Edits to a minibinder against PDS5 homolog A

A phenylalanine, set in a helix between an arginine and a lysine, marks the site studied here on sister chromatid cohesion protein PDS5 homolog A from rosids. The sequence used may be a single domain of the protein. All structures and effects on binding are computed, and none is measured.

Target sequence: MDQSALQLVSEIGTNLRRQARPNKDFIVKSLRQAASSLSQLEQASSPEALKKLKPLTEAIVHGLLQHRDKDVRLLVAICVTEMFRVMAPEPPFVDKYLRDVFKLILSTFTELADTASPLFSRRAKIAETVARCKCCVIVGY

Starting binder sequence: MDEFEELEDEVSDILSNGGDIESYAEVFEVMLDFIDKNDDDDDFDFSEFFELIRDELQQFLEFLEEQ

The two are predicted to dock like this:
């Protein structure tokens, strides 16, 4: 069951890397699909899971971490948070990228917290995504 | 006292009265400052920092869900 979701995540990462200059709409659609597929995965830290996630982690570190669009960076942070959950306690990125990845996550969630008005739609979107991911893995079983 | 333990204590102090949006913003800024302070430390232990980030992100996401 989870093998199909892992394979889809791998294909999404590969497709993001294949295009030289993907437009924002393709990136956004791809990252939403990746977040949805990642949300279906149980925590399963294994070499096989890491290998399947690698195309997406490489797409993220080679262009998406510093993307100019805040919506893209938010979706990246969501995908990364899901990958940390799936691979816990092992980080899904090689050590040399971890500082940049943590800075992205922290700055993105700092910005979300700073701009949290009752009407901020992305805040509601993140909460909806967390509910769909089923936080049983996150609360530590 | 080691620097990571000081970070954990500061995070705990910020959240000691329960979490609100401003408290979580401060927590994430403190954690961001911590990683920036250790930017050139080749011996930075990401394992402990990863656990803290995961725990605090989880708490924040649960807070948002309750809103």
């Amino acid at each position: 069951m989870d093998q199909s979701a892992l394979q889809l995540v791998s294909e999404i990462g590969t497709n993001l890397r294949r295009q030289a200059r993907p437009n924002k709409d393709f990136i956004v659609k791809s990252l939403r699909q990746a977040a949805s597929s990642l949300s279906q995965l149980e925590q399963a830290s294994s070499p096989e899971a890491l290998k399947k996630l690698k195309p997406l982690t490489e797409a993220i570190v080679h262009g998406l971490l510093q993307h100019r669009d805040k919506d893209v960076r938010l979706l990246v942070a969501i995908c990364v948070t899901e990958m940390f959950r799936v691979m816990a306690p092992e980080p899904p990125f090689v050590d040399k990228y971890l500082r940049d990845v943590f800075k992205l996550i922290l700055s993105t969630f700092t910005e979300l917290a700073d701009t949290a008005s009752p009407l901020f739609s992305r805040r509601a979107k993140i909460a909806e995504t967390v509910a769909r991911c089923k936080c049983c893995v996150i609360v530590g079983y | 006292m080691d620097e990571f333990e000081e970070l954990e204590d500061e995070v705990s102090d910020i959240l000691s009265n329960g979490g609100d949006i401003e408290s979580y913003a401060e927590v994430f800024e403190v954690m961001l400052d911590f990683i920036d302070k250790n930017d050139d430390d080749d011996d930075f232990d990401f394992s402990e920092f990863f656990e803290l980030i995961r725990d605090e992100l989880q708490q924040f996401l649960e807070f948002l869900e309750e809103q």

The binder has 67 residues, so higher numbers always belong to the target. That phenylalanine, Phe102, lines a nonpolar surface with Leu106 and Phe109, covered by the binder's second and third helices. Binder Asp36 and Asp39 form salt bridges with target Lys103, and the loop between the helices makes backbone hydrogen bonds to target Arg99. Each round edits the working design, the best so far, and is compared with it.

In round 1, our model estimates that F28E+F44D diminishes binding. Phe28, on the second helix, originally rests against target Phe109 and Thr110, while Phe44, in the loop, only grazes Arg99. The variant cannot be placed reliably, so its contacts are unknown. A carboxylate is probably a poor substitute for a ring on this uncharged surface, though either edit could be responsible. Neither is kept.

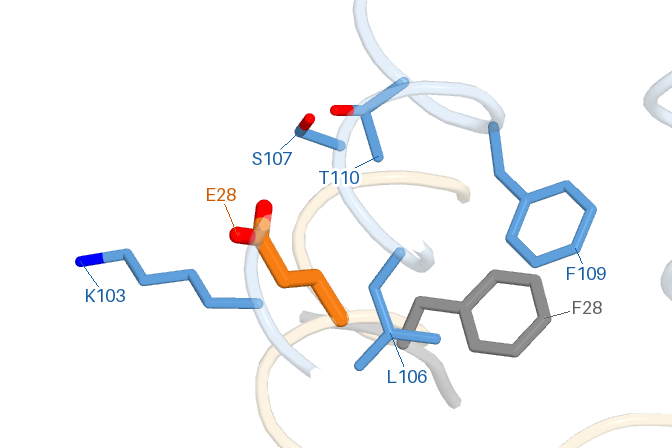
F28E near target Lys103, Leu106, Phe109 and Thr110, with the old side chain gray, the new one orange and target residues blue. The close-ups each come from a single predicted structure, whose polar contacts are dashed; a bond that most other predictions lack is treated as absent in the text.

In round 2, D39S+E62L is a predicted loser for binding. Asp39 had paired its charge with target Lys103 and hydrogen-bonded to Arg99 through the backbone, whereas Glu62 had no lasting contact. Serine cannot form that salt bridge, but without a dependable model of the complex the cause stays open. The starting sequence remains the working design.

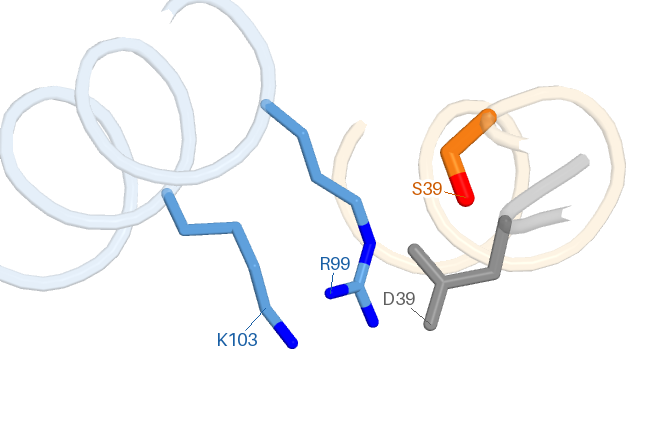
D39S with target Arg99 and Lys103.

With E29R+L64R in round 3, predicted binding goes up sharply. Arg29 lies against target Thr110, as Glu29 did, but no longer holds a negative charge near Asp114, which plausibly relieves repulsion. On the third helix, Leu64 brushed Leu112 and Ala127, and Arg64 now brushes Phe120, Ala124 and the oppositely charged Glu128. The binder also shifts, moving its Phe50 from target Phe84 to Val130, Cys133 and Cys135. The two edits share the credit and are carried forward.

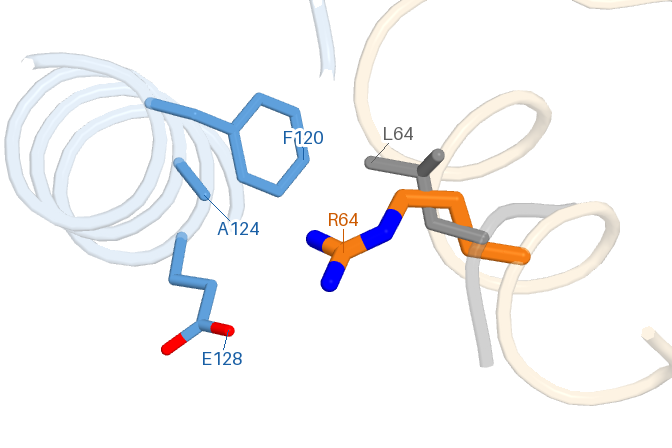
L64R with target Phe120, Ala124 and Glu128, the old binder laid onto the new pose.

Round 4 tests F50V+I53V, which the model estimates boosts binding greatly. Both positions lie on the third helix. Val50 keeps target Phe102 and trades Val130, Cys133 and Cys135 for Cys136, while position 53 moves from Leu106 to Phe102. Binder Phe28 gains Leu106 and Leu112, and Phe44 settles against Arg99, although Met31, Ile35 and Arg54 give up some packing. Smaller nonpolar side chains may let the helices seat better. Both valines join the working design.

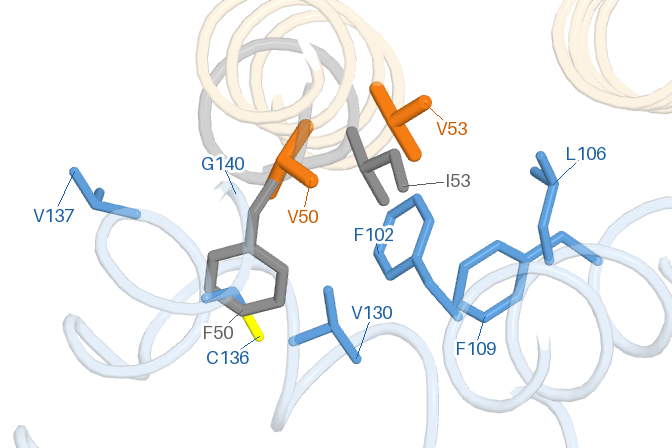
F50V+I53V among target Phe102, Leu106, Phe109, Val130 and Cys136.

D39E+F49H, in round 5, comes out a heavy loser for predicted binding. Glu39 preserves the interactions of Asp39, although binder Asn38 loses its backbone hydrogen bond to Arg99. The larger change is on the third helix, where Phe49 covered target Phe102 and Leu106 and His49 scarcely reaches them. A smaller, polar ring probably serves this hydrophobic patch poorly. The pair is dropped.

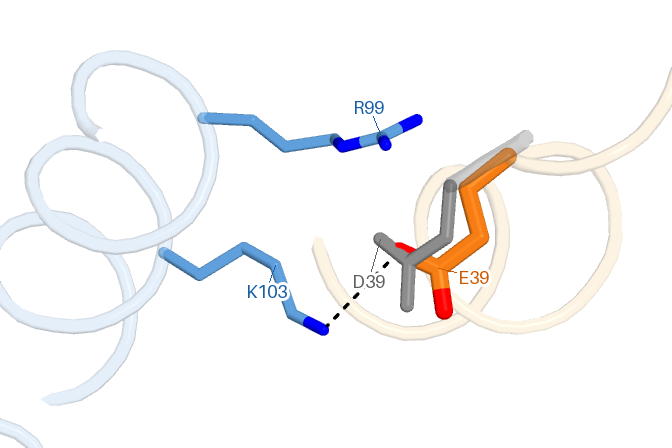
D39E with target Arg99 and Lys103.

Under G19P+I35L in round 6, computed binding stays about level. Loop position 19 has no consistent target contact as glycine or proline. Leu35, on the second helix, leans on target Lys103 just as Ile35 does, and either isomer seems to suit the lysine's hydrocarbon stem. The working design is unchanged.

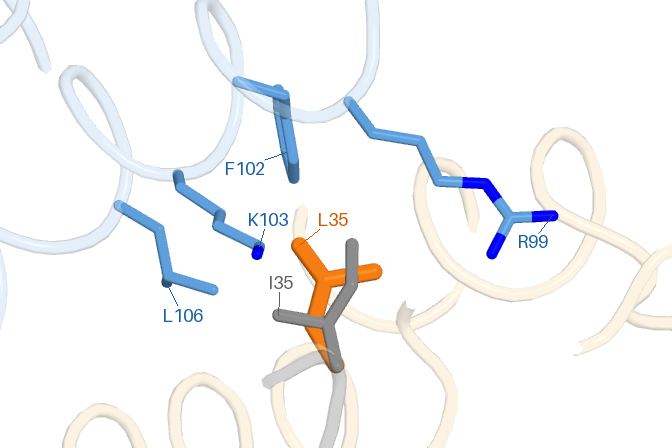
I35L near target Arg99, Phe102, Lys103 and Leu106.

For round 7, the model estimates that D42E+R54F makes little difference to binding. Loop residue 42 stays clear of the target in both forms. Arg54, on the third helix, hydrogen-bonds to the backbone of target Val130 and Ala131, whereas Phe54 lies against Phe102, Val130, Lys134 and Cys135. The new packing may roughly repay the lost hydrogen bonds. Neither edit is adopted.

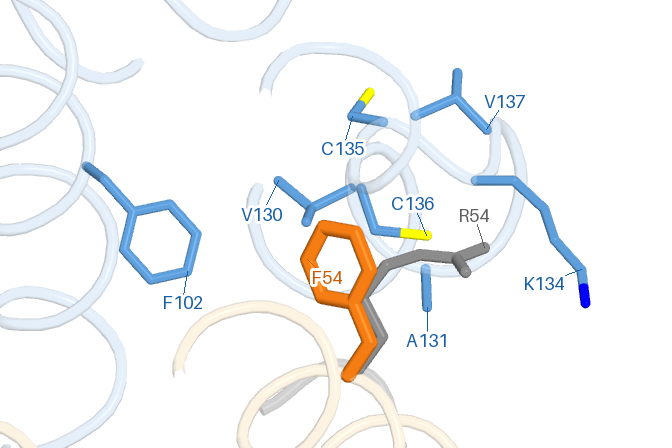
R54F among target Phe102, Val130, Ala131, Lys134 and Cys135.

Round 8 brings A25L+D39N, a predicted loser by a wide margin. Ala25 sits lightly against target Phe109, Thr110 and Ala113. The bulkier Leu25 presses on Thr110, Leu112 and Ala113, while binder Ile21 and Phe28 both lose Leu112, suggesting that it crowds its neighbors on the second helix. Asn39 retains the backbone bond to Arg99 but lacks the Lys103 salt bridge. The effects cannot be separated, and both edits are discarded.

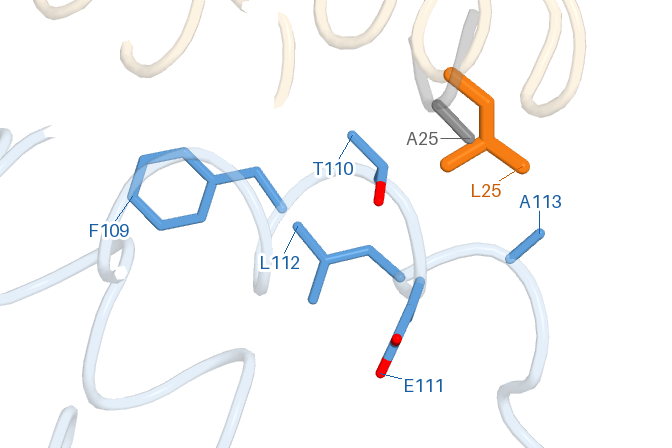
A25L beside target Phe109, Thr110, Leu112 and Ala113.

With F28M+L57Y in round 9, expected binding goes down steeply. In the working design, Phe28 spans target Leu106, Phe109, Thr110 and Leu112, and Leu57 on the third helix fits against Phe109, Ala127 and Val130. No trustworthy arrangement emerges for the variant. Methionine lacks the ring's flat face, and tyrosine may be too large for the leucine's place, so both flanks of Phe109 may suffer. The edits are set aside.

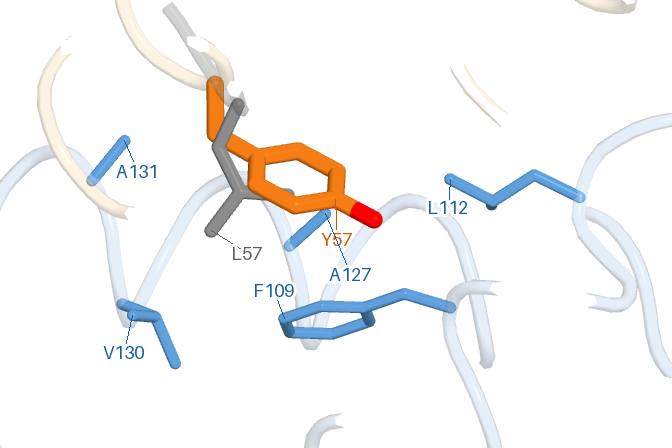
L57Y near target Phe109, Leu112, Ala127, Val130 and Ala131.

In round 10, the model estimates that I21L+F28E greatly diminishes binding, and the pair is not kept. Ile21, on the second helix, had covered target Leu112 and Ala113, next to the patch held by Phe28. The variant's position on the target is uncertain. Since I21L is conservative and F28E also featured in the loss in round 1, a charge on this nonpolar patch is the likelier cause.

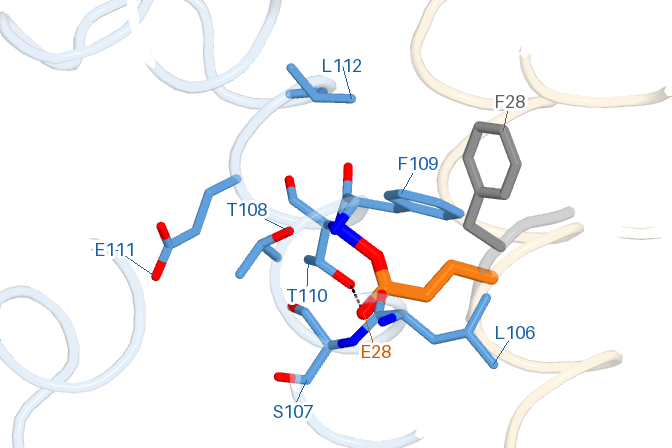
F28E near target Leu106, Phe109, Thr110 and Leu112.

L32M+F44Q, in round 11, rates as a loser for modelled binding. Met32 reproduces the contacts of Leu32 from the second helix to target Lys103, Leu106 and Ser107. Gln44, however, loses the hold that Phe44 had on Arg99. An aromatic ring can lie along an arginine side chain, and its removal may explain the decline, though methionine's flexibility could also cost something. The working design stands.

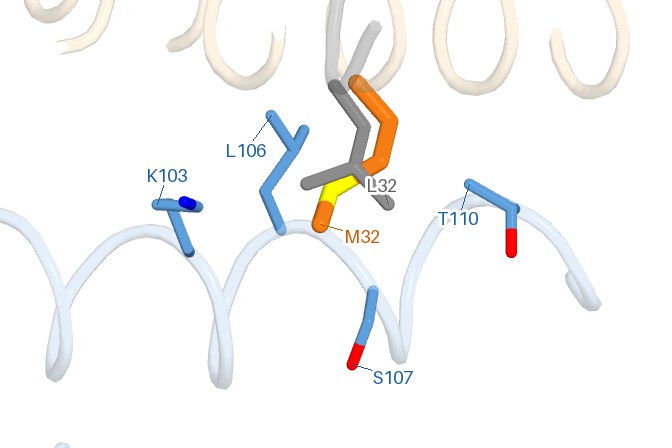
L32M with target Lys103, Leu106, Ser107 and Thr110.

With D39E+F46H in round 12, predicted binding falls a long way. Phe46, on the third helix, nestles among target Leu98, Arg99, Phe102 and Val139, but His46 only skims Arg99, and binder Phe44 loses that arginine too. Glu39 keeps the backbone bond and lies against Arg99, without the Lys103 salt bridge. Vacating the hydrophobic site is a plausible cause, although D39E is common to this loss and that of round 5. Both edits are dropped.

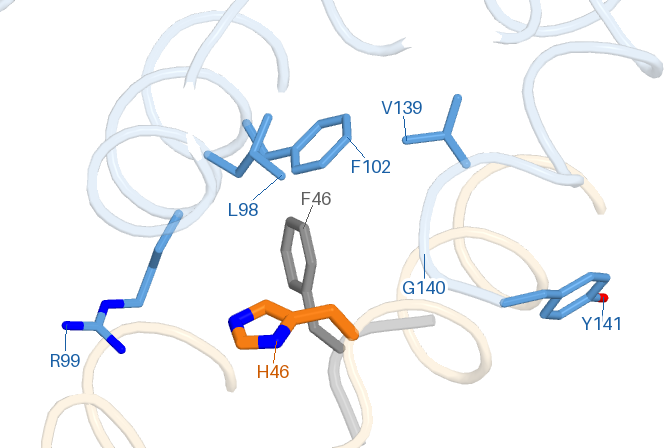
F46H near target Leu98, Arg99, Phe102 and Val139.

The model estimates that D40K+E51Y, in round 13, leaves binding essentially unchanged. Loop residue 40 only brushes target Arg99 with either charge, and position 51 on the third helix makes no persistent contact as glutamate or tyrosine. Binder Asn38 loses its backbone bond to Arg99, apparently at little cost. These positions seem peripheral, and the edits are not retained.

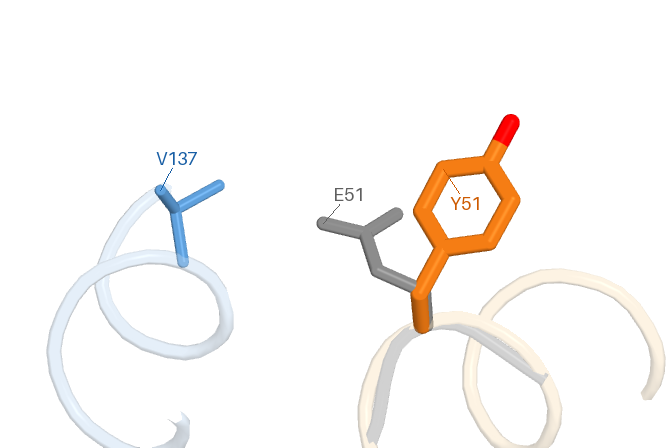
E51Y with target Val137.

In round 14, D39Q+F60Y is a predicted winner for binding. Gln39 keeps the backbone hydrogen bond to target Arg99 but gives up the Lys103 salt bridge, and Asn38 again loses its bond. Tyr60, on the third helix, rests on target Leu112 as Phe60 did. The contacts do not explain the gain. It does suggest that the salt bridge from position 39 is dispensable, and so unlikely to account alone for earlier losses. Both edits are carried forward.

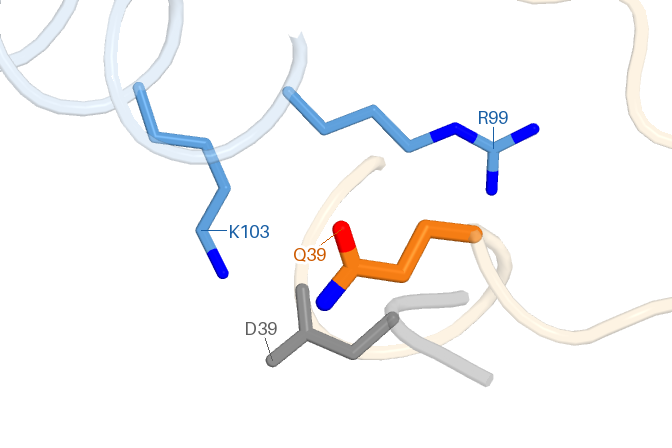
D39Q with target Arg99 and Lys103.

With F28W+V50L in round 15, computed binding drops sharply. Trp28 keeps target Phe109 and Thr110 but misses Leu106 and Leu112, and Leu50 touches Phe102 as Val50 did. Binder Met31 picks up Leu106, but Ile21 loses Leu112, Glu22 loses Ala113 and Phe49 loses Phe102. The added bulk may prop the helices away from the surface. Neither edit is kept.

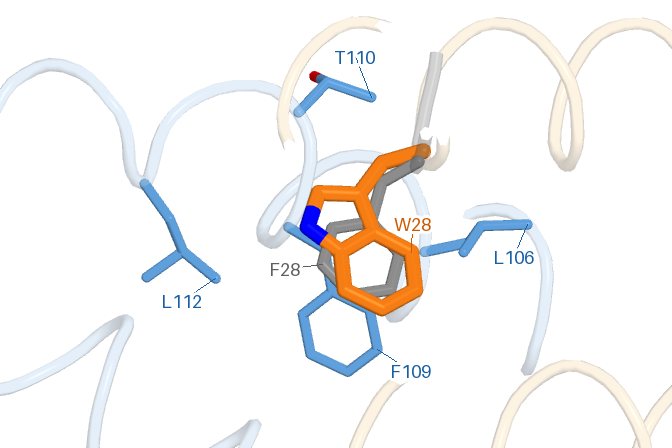
F28W with target Leu106, Phe109, Thr110 and Leu112.

For round 16, the model estimates that F46Y+V50S severely weakens binding. Phe46 and Val50 both bear on target Phe102 in the working design, and the variant yields no reliable complex. Each edit brings a hydroxyl to this hydrophobic region, where burial without a hydrogen-bonding partner would be costly. The pair is discarded.

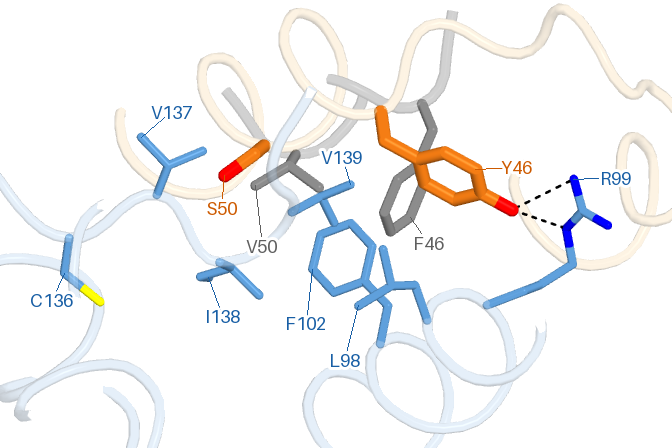
F46Y+V50S near target Leu98, Arg99, Phe102, Cys136 and Val139.

F46W+R64Y, in round 17, is a substantial loser for predicted binding and is not adopted. Trp46 retains target Arg99 and Val139 but loses Leu98 and Phe102, while binder Phe44 comes off Arg99 and Phe28 off Leu112. Tyr64 lies against Phe120, as Arg64 does by this stage, but has no positive charge to offer near Glu128. The larger ring at position 46 probably fits poorly, though the charge may matter too.

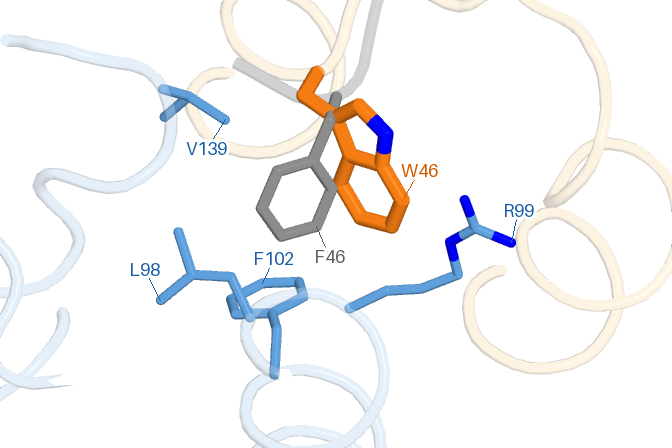
F46W with target Leu98, Arg99, Phe102 and Val139.

The best design overall is the one from round 14, carrying E29R+D39Q+F50V+I53V+F60Y+L64R. It is predicted to bind far better than the starting sequence, and its interface is modelled with confidence.

Final binder sequence: MDEFEELEDEVSDILSNGGDIESYAEVFRVMLDFIDKNQDDDDFDFSEFVELVRDELQQYLEFREEQ

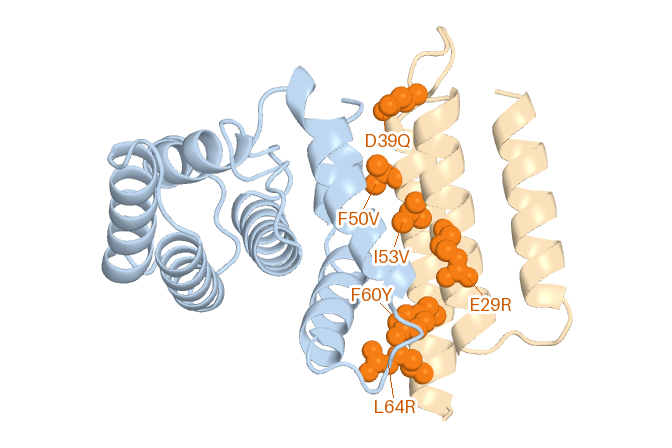
The final complex, with the target pale blue, the binder pale orange and side chains that differ from the start as orange spheres.

The predictions favor a closely fitted nonpolar face over target Phe102, Leu106, Phe109 and Leu112. Binder Phe28, Phe46 and Phe49 appear to carry it, with valines at 50 and 53 and support from Ile21, Leu32 and Leu57. Around this core, the favored design has Phe44 and a backbone hydrogen bond from Gln39 at target Arg99, Asp36 paired with Lys103, Tyr60 on Leu112, and arginines at 29 and 64 near acidic parts of the target. Positions 19, 40, 42 and 51 appear tolerant, as do leucine at 35 and phenylalanine at 54.

Because every edit was tested in a pair, preferences at single positions remain inferences. With that limit, the predictions favor avoiding charged or polar groups in the nonpolar face, tryptophan in place of Phe28 or Phe46, extra bulk at 25, 50 or 57, and a negative charge beside target Asp114.